Client: The target is a TPM domain-containing protein from Vitreoscilla: MHTTNRFQRLWRHATASHKKWQQQFPKSLLTRIETLIAASEPKHLGQIRVVIENNMPLSDVWANVSPRERAWQCFGELGVWDTEYNTGVLLYIGWSDRALEIVADRGIARQVDEQVWQKICQQLSQAFVAQQFETGTETALQQLTDVLQAHIPRDGSHIADNELSDEVVVR

The starting nanobody is: QVQLVESGGALVQPGGSLRLSCAASGFTVSSYVMRWYRQAPGKEREWVAGMAPGGGATSYEDSVKGRFTISRDDARNTVYLQMNSLKPEDTAVYYCNVYYGDDYWGQGTQVTVSS

Predicted starting complex, target first:
């Protein structure tokens, strides 16, 4: 029974068209996201990474890795965990699974309830269903910035520099 | 459920070596950031080393760089801390840690470096 569902998921990931999803996330949108992340940095002590992934590795699909588990893997692989005050946060967009995840390190998670991230992801999901990829992503990044600014604001005096790349990771 | 069990702590002389083990269950060690912490008497728990999932990029606290190596055995679902050139200031209880929304800790293993 779950073998059929795992095979269907494996087929979906194995046959995912890179050209089709790249049309929804063109270079201009990726550049806009990077610009928004850079504009966010002066307002808070957080470090934002964005991952947009067409499909996860097929071995992970076979192992039944969930999109949330994949988000935590990306969090680890991209060094989001390696910040002085544990203030890294990752927005993960899993295209083949139609999944959106926000995962945050403990310097943020101690102050921000998980439901806050879930609401941002729900709004972004609704925007994506409506084909509003640019507007939805901009709104989600602004909401993420507002949350970080409210809980870990930057006051113009730096304790830590930008510790992570602003570059969107596309897979 | 998530469980971490450390072992391998011992009394060793300065300059000696020791390998700590952390056997994990309830999750796959290669999928998450695995960390070692230590706590000396009267001090706060401090981060020692971390290992990223996948390719396994590592990071170390400055005072242990070049002396300690974090590694893992995916088949045994176990994380290691190889400690070389041990110093008295390395004396502490060593803890294995994983974080993915909640913190999970082992019981700790005592390392004592003394003449």
């Amino acid at each position: 029974m779950h073998t059929t569902n795992r095979f269907q998921r494996l087929w979906r990931h194995a046959t995912a068209s890179h050209k089709k999803w790249q049309q929804q996330f063109p270079k201009s949108l990726l550049t806009r996201i990077e610009t928004l992340i850079a504009a966010s940095e002066p307002k808070h002590l957080g470090q934002i990474r964005v991952v947009i992934e067409n499909n996860m590795p097929l071995s992970d699909v076979w192992a039944n890795v969930s999109p949330r588990e994949r988000a935590w893997q990306c969090f680890g692989e991209l060094g989001v965990w390696d910040t002085e005050y544990n203030t890294g946060v990752l927005l993960y967009i899993g295209w083949s699974d139609r999944a959106l995840e926000i995962v945050a390190d403990r310097g943020i998670a101690r102050q921000v309830d998980e439901q806050v991230w879930q609401k941002i992801c729900q709004q972004l999901s609704q925007a994506f269903v409506a084909q509003q990829f640019e507007t939805g992503t901009e709104t989600a990044l602004q909401q993420l910035t507002d949350v970080l600014q409210a809980h870990i604001p930057r006051d113009g005096s730096h304790i830590a520099d930008n510790e992570l790349s602003d570059e969107v990771v596309v897979r | 459920q998530v469980q971490l069990v450390e072992s391998g702590g011992a009394l060793v002389q300065p300059g000696g070596s020791l390998r700590l083990s952390c056997a994990a269950s309830g999750f796959t060690v290669s999928s998450y950031v695995m960390r070692w912490y230590r706590q000396a008497p009267g001090k706060e728990r401090e981060w020692v080393a971390g290992m990223a999932p996948g390719g396994g990029a590592t990071s170390y606290e400055d005072s242990v760089k070049g002396r300690f190596t974090i590694s893992r055995d995916d088949a045994r679902n176990t994380v290691y801390l190889q400690m070389n050139s041990l110093k008295p200031e390395d004396t502490a209880v060593y803890y294995c840690n994983v974080y993915y929304g909640d913190d999970y800790w082992g019981q700790g293993t005592q390392v004592t470096v003394s003449s």

Consultant: Every binding outcome here is a prediction from a modelled interface, so neither structures nor results are measured.

Client: Numbering sequentially along each chain, what does S31K do in the binder's CDR1?

Consultant: Predicted binding is improved, and this variant becomes the current lead. Ser31 rests against target Gln73. Lysine keeps that contact and reaches target Asp60 to form a salt bridge, probably the source of the gain. Binder Tyr32 also picks up contact with Gln73.

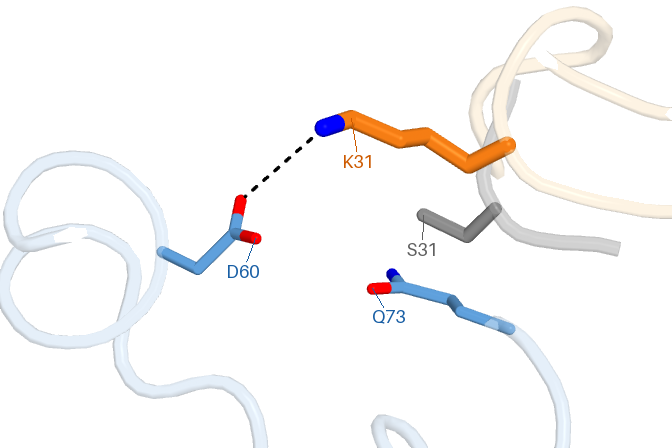
S31K beside target Asp60 and Gln73, with the old side chain gray, the new one orange and target residues blue. These views use one predicted model apiece and draw its polar contacts as dashes; a bond that most other predictions lack is treated as absent in the text.

Client: What about G50R+Y99F, in CDR2 and CDR3?

Consultant: It comes out far behind in the prediction. Arg50 presses against target Trp81, which glycine only grazes. Phe99 still meets target Trp72, Asp105 and Arg106, but loses tyrosine's hydrogen bond to the target's Ala104 backbone. Binder Val33, Pro53 and Ser59 also lose packing, so arginine may crowd that patch, though neither replacement is isolated.

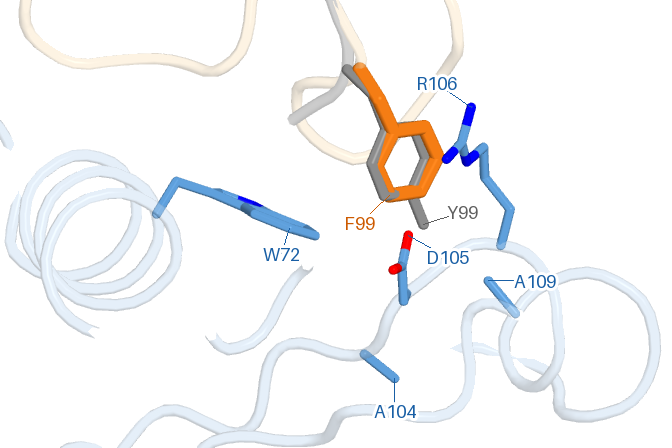
Y99F among target Trp72, Ala104, Asp105 and Arg106.

Client: And A52L+P53G, both in CDR2?

Consultant: Predicted binding is sharply reduced. In the current lead, Ala52 sits against target Trp81, and Pro53 against target Gly76 and Glu77. The variant has no reliable placement, so I can only infer that leucine needs too much room or glycine loosens the loop.

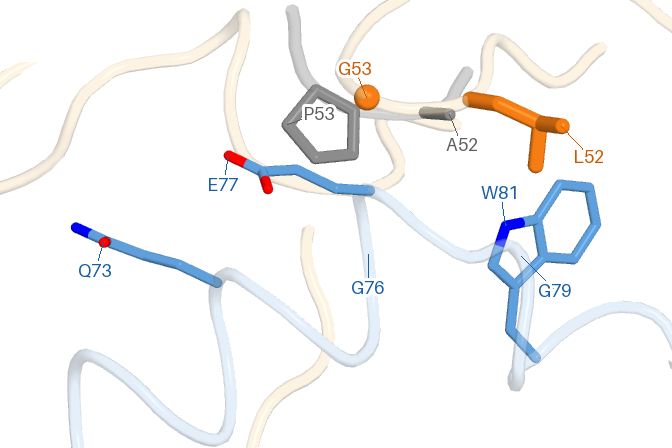
A52L+P53G near target Gly76, Glu77 and Trp81.

Client: How does R35M+G50M fare?

Consultant: The modelled interface deteriorates badly, leaving no trustworthy arrangement. Arg35 in CDR1 touches target Trp81 but lies near the similarly charged target Arg106. Methionine would remove that repulsion, yet losing arginine or filling the space at position 50 apparently costs more.

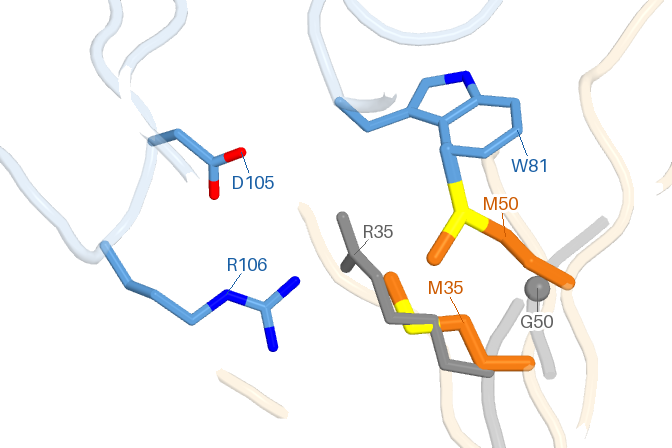
R35M+G50M with target Trp81, Asp105 and Arg106.

Client: What happens with Y32E+Y100F?

Consultant: The pair is predicted to be very harmful. Binder Tyr32 lies against target Trp72 and Gln73, whereas glutamate finds no lasting partner. Phe100 in CDR3 preserves tyrosine's contact with Trp72, but binder Lys31 and Asp103 lose packing against target Gln73 and Arg106, respectively. The missing ring at position 32 seems the likelier cause.

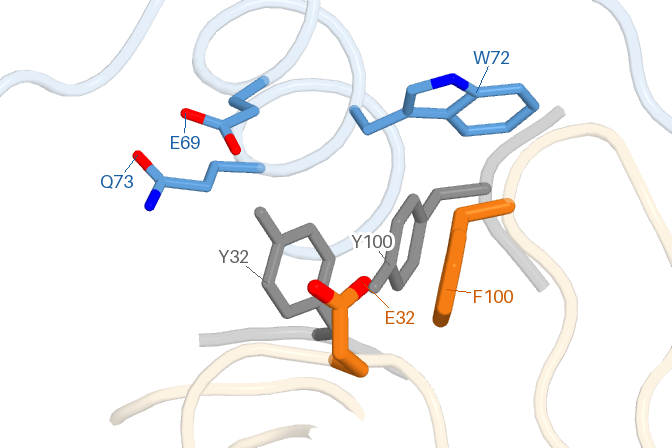
Y32E+Y100F beside target Glu69, Trp72 and Gln73.

Client: What does S59F+Y99W do?

Consultant: Predicted binding is greatly reduced, and the new contacts are uncertain. Ser59 in CDR2 touches target Trp81 and hydrogen-bonds to target Asp82, a bond phenylalanine cannot supply. Tryptophan might also be too bulky for Tyr99's place beside target Trp72 and Arg106.

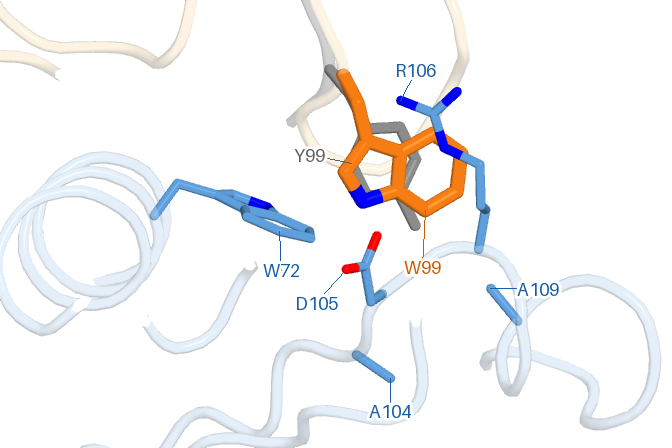
Y99W near target Trp72, Asp105 and Arg106.

Client: How about Y32R+A52T?

Consultant: This variant falls far behind in the prediction and cannot be placed with confidence. It trades the aromatic ring against target Trp72 and Gln73 for a flexible, charged chain, and puts a branched residue beside target Trp81. Either could spoil the fit.

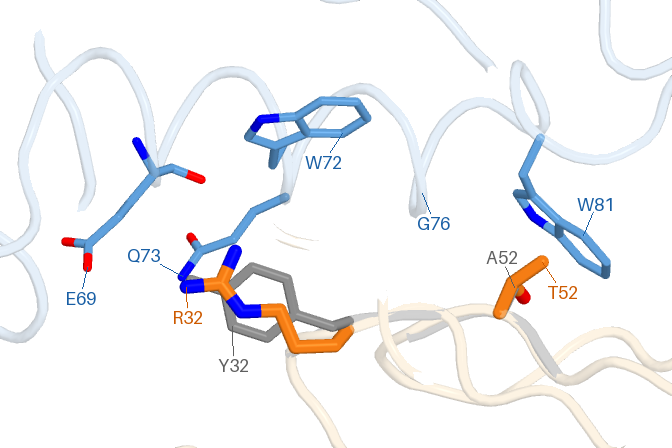
Y32R+A52T laid onto the current lead's pose, near target Trp72, Gln73 and Trp81.

Client: And V33F+S59W?

Consultant: The modelled interface deteriorates severely. Val33 in CDR1 nestles against target Gly76 and Trp81, while Ser59 meets Trp81 and Asp82. Large rings may overfill this region, although there is no dependable structure to show it.

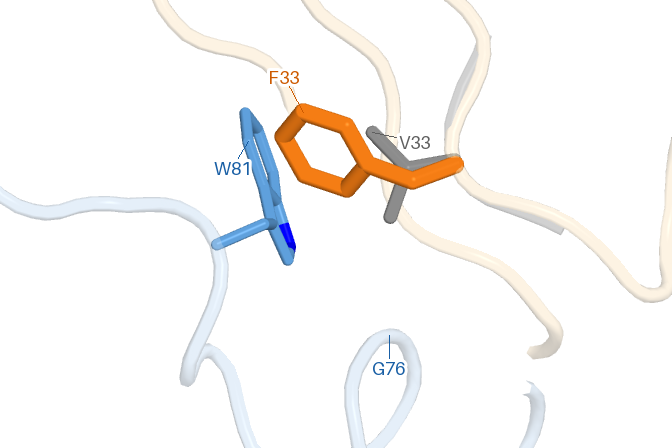
V33F superimposed on the current lead's pose, with target Gly76 and Trp81.

Client: What comes of G50F+A57M?

Consultant: Together they are predicted to be strongly harmful. Gly50 and Ala57 in CDR2 only brush target Trp81, and enlarging both yields no convincing complex. Light contact need not mean there is room to fill.

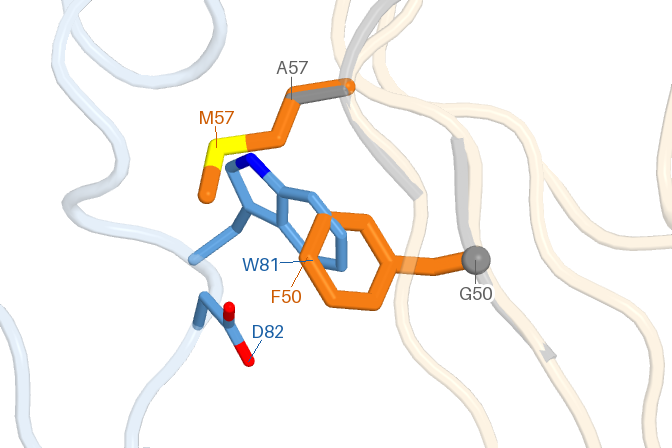
G50F+A57M overlaid on the current lead's pose, beside target Trp81 and Asp82.

Client: What does G101S do in CDR3?

Consultant: Predicted binding is reduced. Glycine hardly reaches target Trp72, while serine hydrogen-bonds to it, so the contacts do not explain the loss.

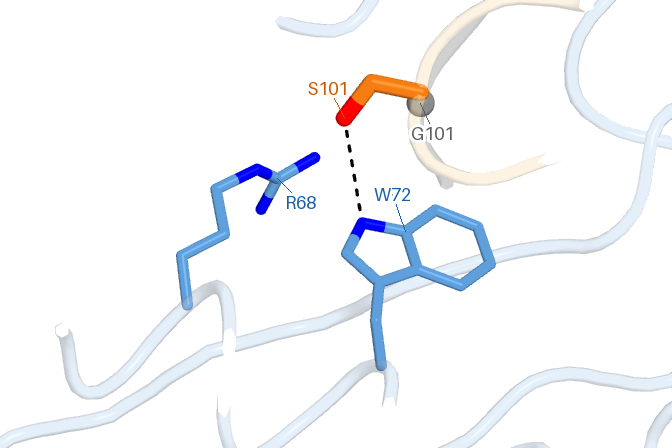
G101S with target Arg68 and Trp72.

Client: And V33Y by itself?

Consultant: It comes out far behind in the prediction, with no credible docking. Here the loss belongs to a single replacement, suggesting that the space against target Gly76 and Trp81 suits compact valine and cannot take an aromatic ring.

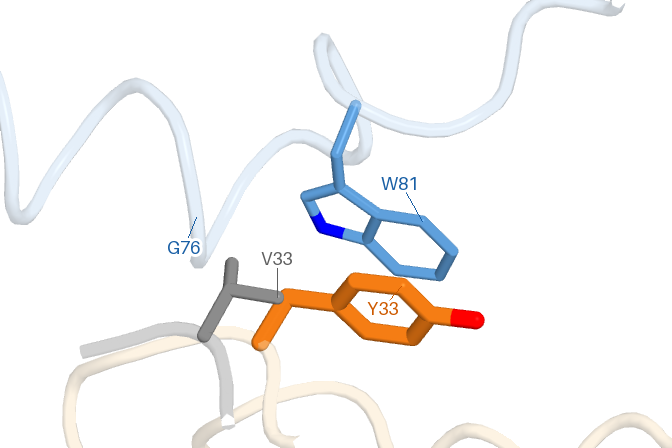
V33Y beside target Gly76 and Trp81.

Client: How does V33P+R35G compare?

Consultant: Predicted binding is much reduced, and the binder's position is unresolved. Both original side chains touch target Trp81. Glycine removes one altogether, and proline may distort the backbone carrying the other. The current lead still has only S31K.

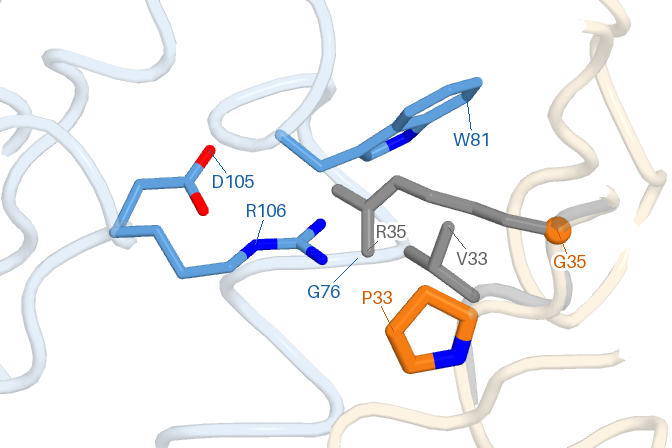
V33P+R35G placed on the current lead's pose, near target Gly76, Trp81 and Arg106.

Client: What about A57S+Y99A?

Consultant: The modelled interface improves, and both replacements join the current lead. Ser57, like alanine, only skims target Trp81. Ala99 gives up tyrosine's contacts with target Ala104, Asp105 and Arg106, keeps Trp72 and adds Phe75.

Other binder residues adjust. Arg35 hydrogen-bonds to the Trp81 backbone and escapes the nearby charge of Arg106, while Tyr100 leaves Trp72 to pack and hydrogen-bond with target Glu69. Framework Tyr37 loses its bond to Arg106. A smaller residue 99 may let the surfaces settle differently, but Ser57's share is unknown.

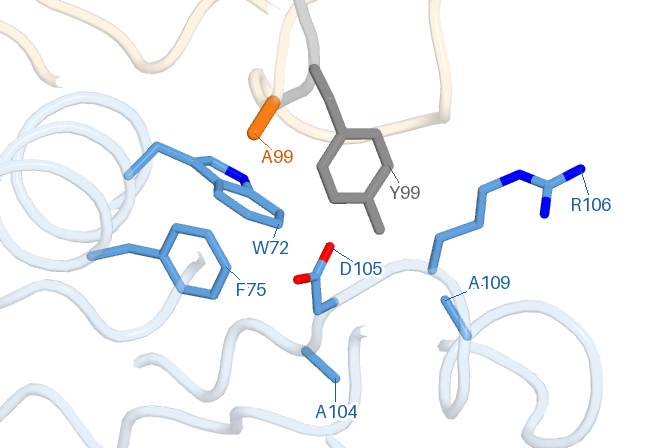
Y99A among target Trp72, Phe75, Asp105 and Arg106.

Client: What does G101D+D103F do in CDR3?

Consultant: It comes out ahead in the prediction and becomes the current lead. Asp103 by now scarcely touches target Arg106, whereas phenylalanine lies against target Trp72, Asp105 and Arg106, plausibly covering the surface Tyr99 has vacated. In place of glycine's faint contact with Trp72, Asp101 leans on target Arg68 and forms a backbone hydrogen bond to it, despite the nearby negative charge of target Glu69. Binder Arg35 also gains packing against target Trp81. Either replacement, or both, could account for the gain.

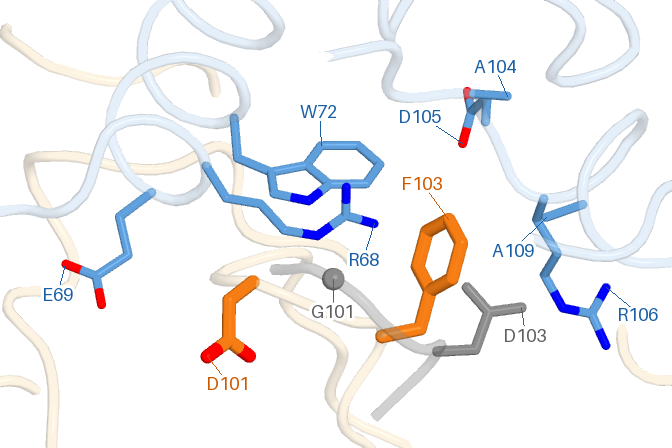
G101D+D103F with target Arg68, Glu69, Trp72 and Arg106.

Client: And F103L?

Consultant: Predicted binding is essentially unchanged, so the current lead keeps Phe103. Leucine retains target Trp72 and Arg106 but drops Asp105, and binder Asp101 loses packing against target Arg68. In exchange, binder Tyr37 and Ala99 touch target Asn86 and Phe75, respectively, and framework Arg45 makes a backbone hydrogen bond to Arg106. Hydrophobic bulk may matter more here than aromaticity.

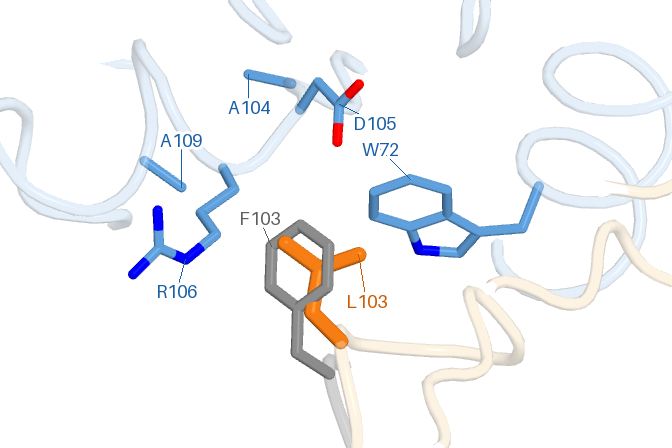
F103L near target Trp72, Asp105 and Arg106.

Client: How does A52F+F103K fare?

Consultant: The modelled interface deteriorates drastically, with no reliable pose to inspect. Phenylalanine may not fit alanine's place against target Trp81, and lysine would replace a nonpolar contact with a positive charge beside target Arg106.

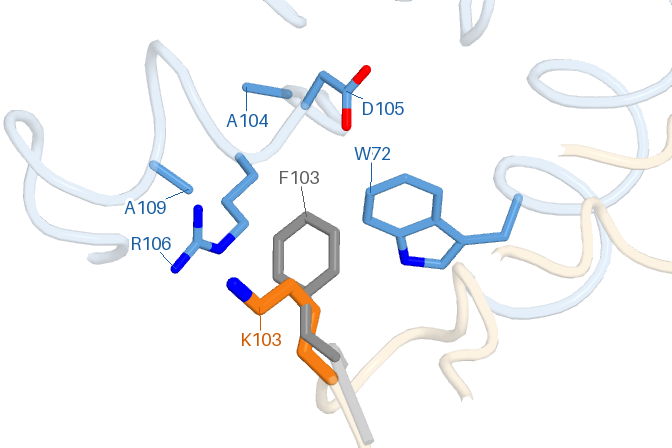
F103K laid onto the current lead's pose, by target Trp72, Asp105 and Arg106.

Client: Which design is best overall?

Consultant: S31K+A57S+Y99A+G101D+D103F comes out far ahead of the start in the prediction, with a confidently modelled interface. Its sequence is: QVQLVESGGALVQPGGSLRLSCAASGFTVSKYVMRWYRQAPGKEREWVAGMAPGGGSTSYEDSVKGRFTISRDDARNTVYLQMNSLKPEDTAVYYCNVAYDDFYWGQGTQVTVSS

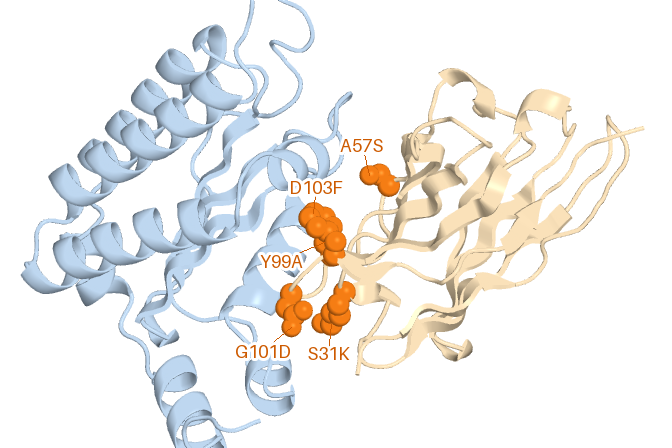
The whole final complex, with the target pale blue, the binder pale orange and side chains that differ from the start as orange spheres.

Client: What does this target want from a binder?

Consultant: Around target Gly76, Glu77 and Trp81, the predictions favor a close fit from compact binder residues: Val33, Ala52, Pro53 and Ser59, which also hydrogen-bonds to target Asp82. Binder Arg35 bonds to the Trp81 backbone and, in the final model, forms a salt bridge with target Asp105.

Around target Trp72, they favor aromatic Tyr32 and a small residue 99 paired with phenylalanine or leucine at 103. Phe103 also covers target Arg106, together with framework Tyr37 and Trp105. Polar links complete the interface, from binder Lys31 to target Asp60, Tyr100 to Glu69, and Asp101 to Arg68.

The predictions argue against an aromatic ring at binder position 33 and serine at 101. They also disfavor bulk at 50, 52 or 59, charge at 32, lysine at 103, and losing Arg35 or Pro53, though those warnings rest on paired replacements.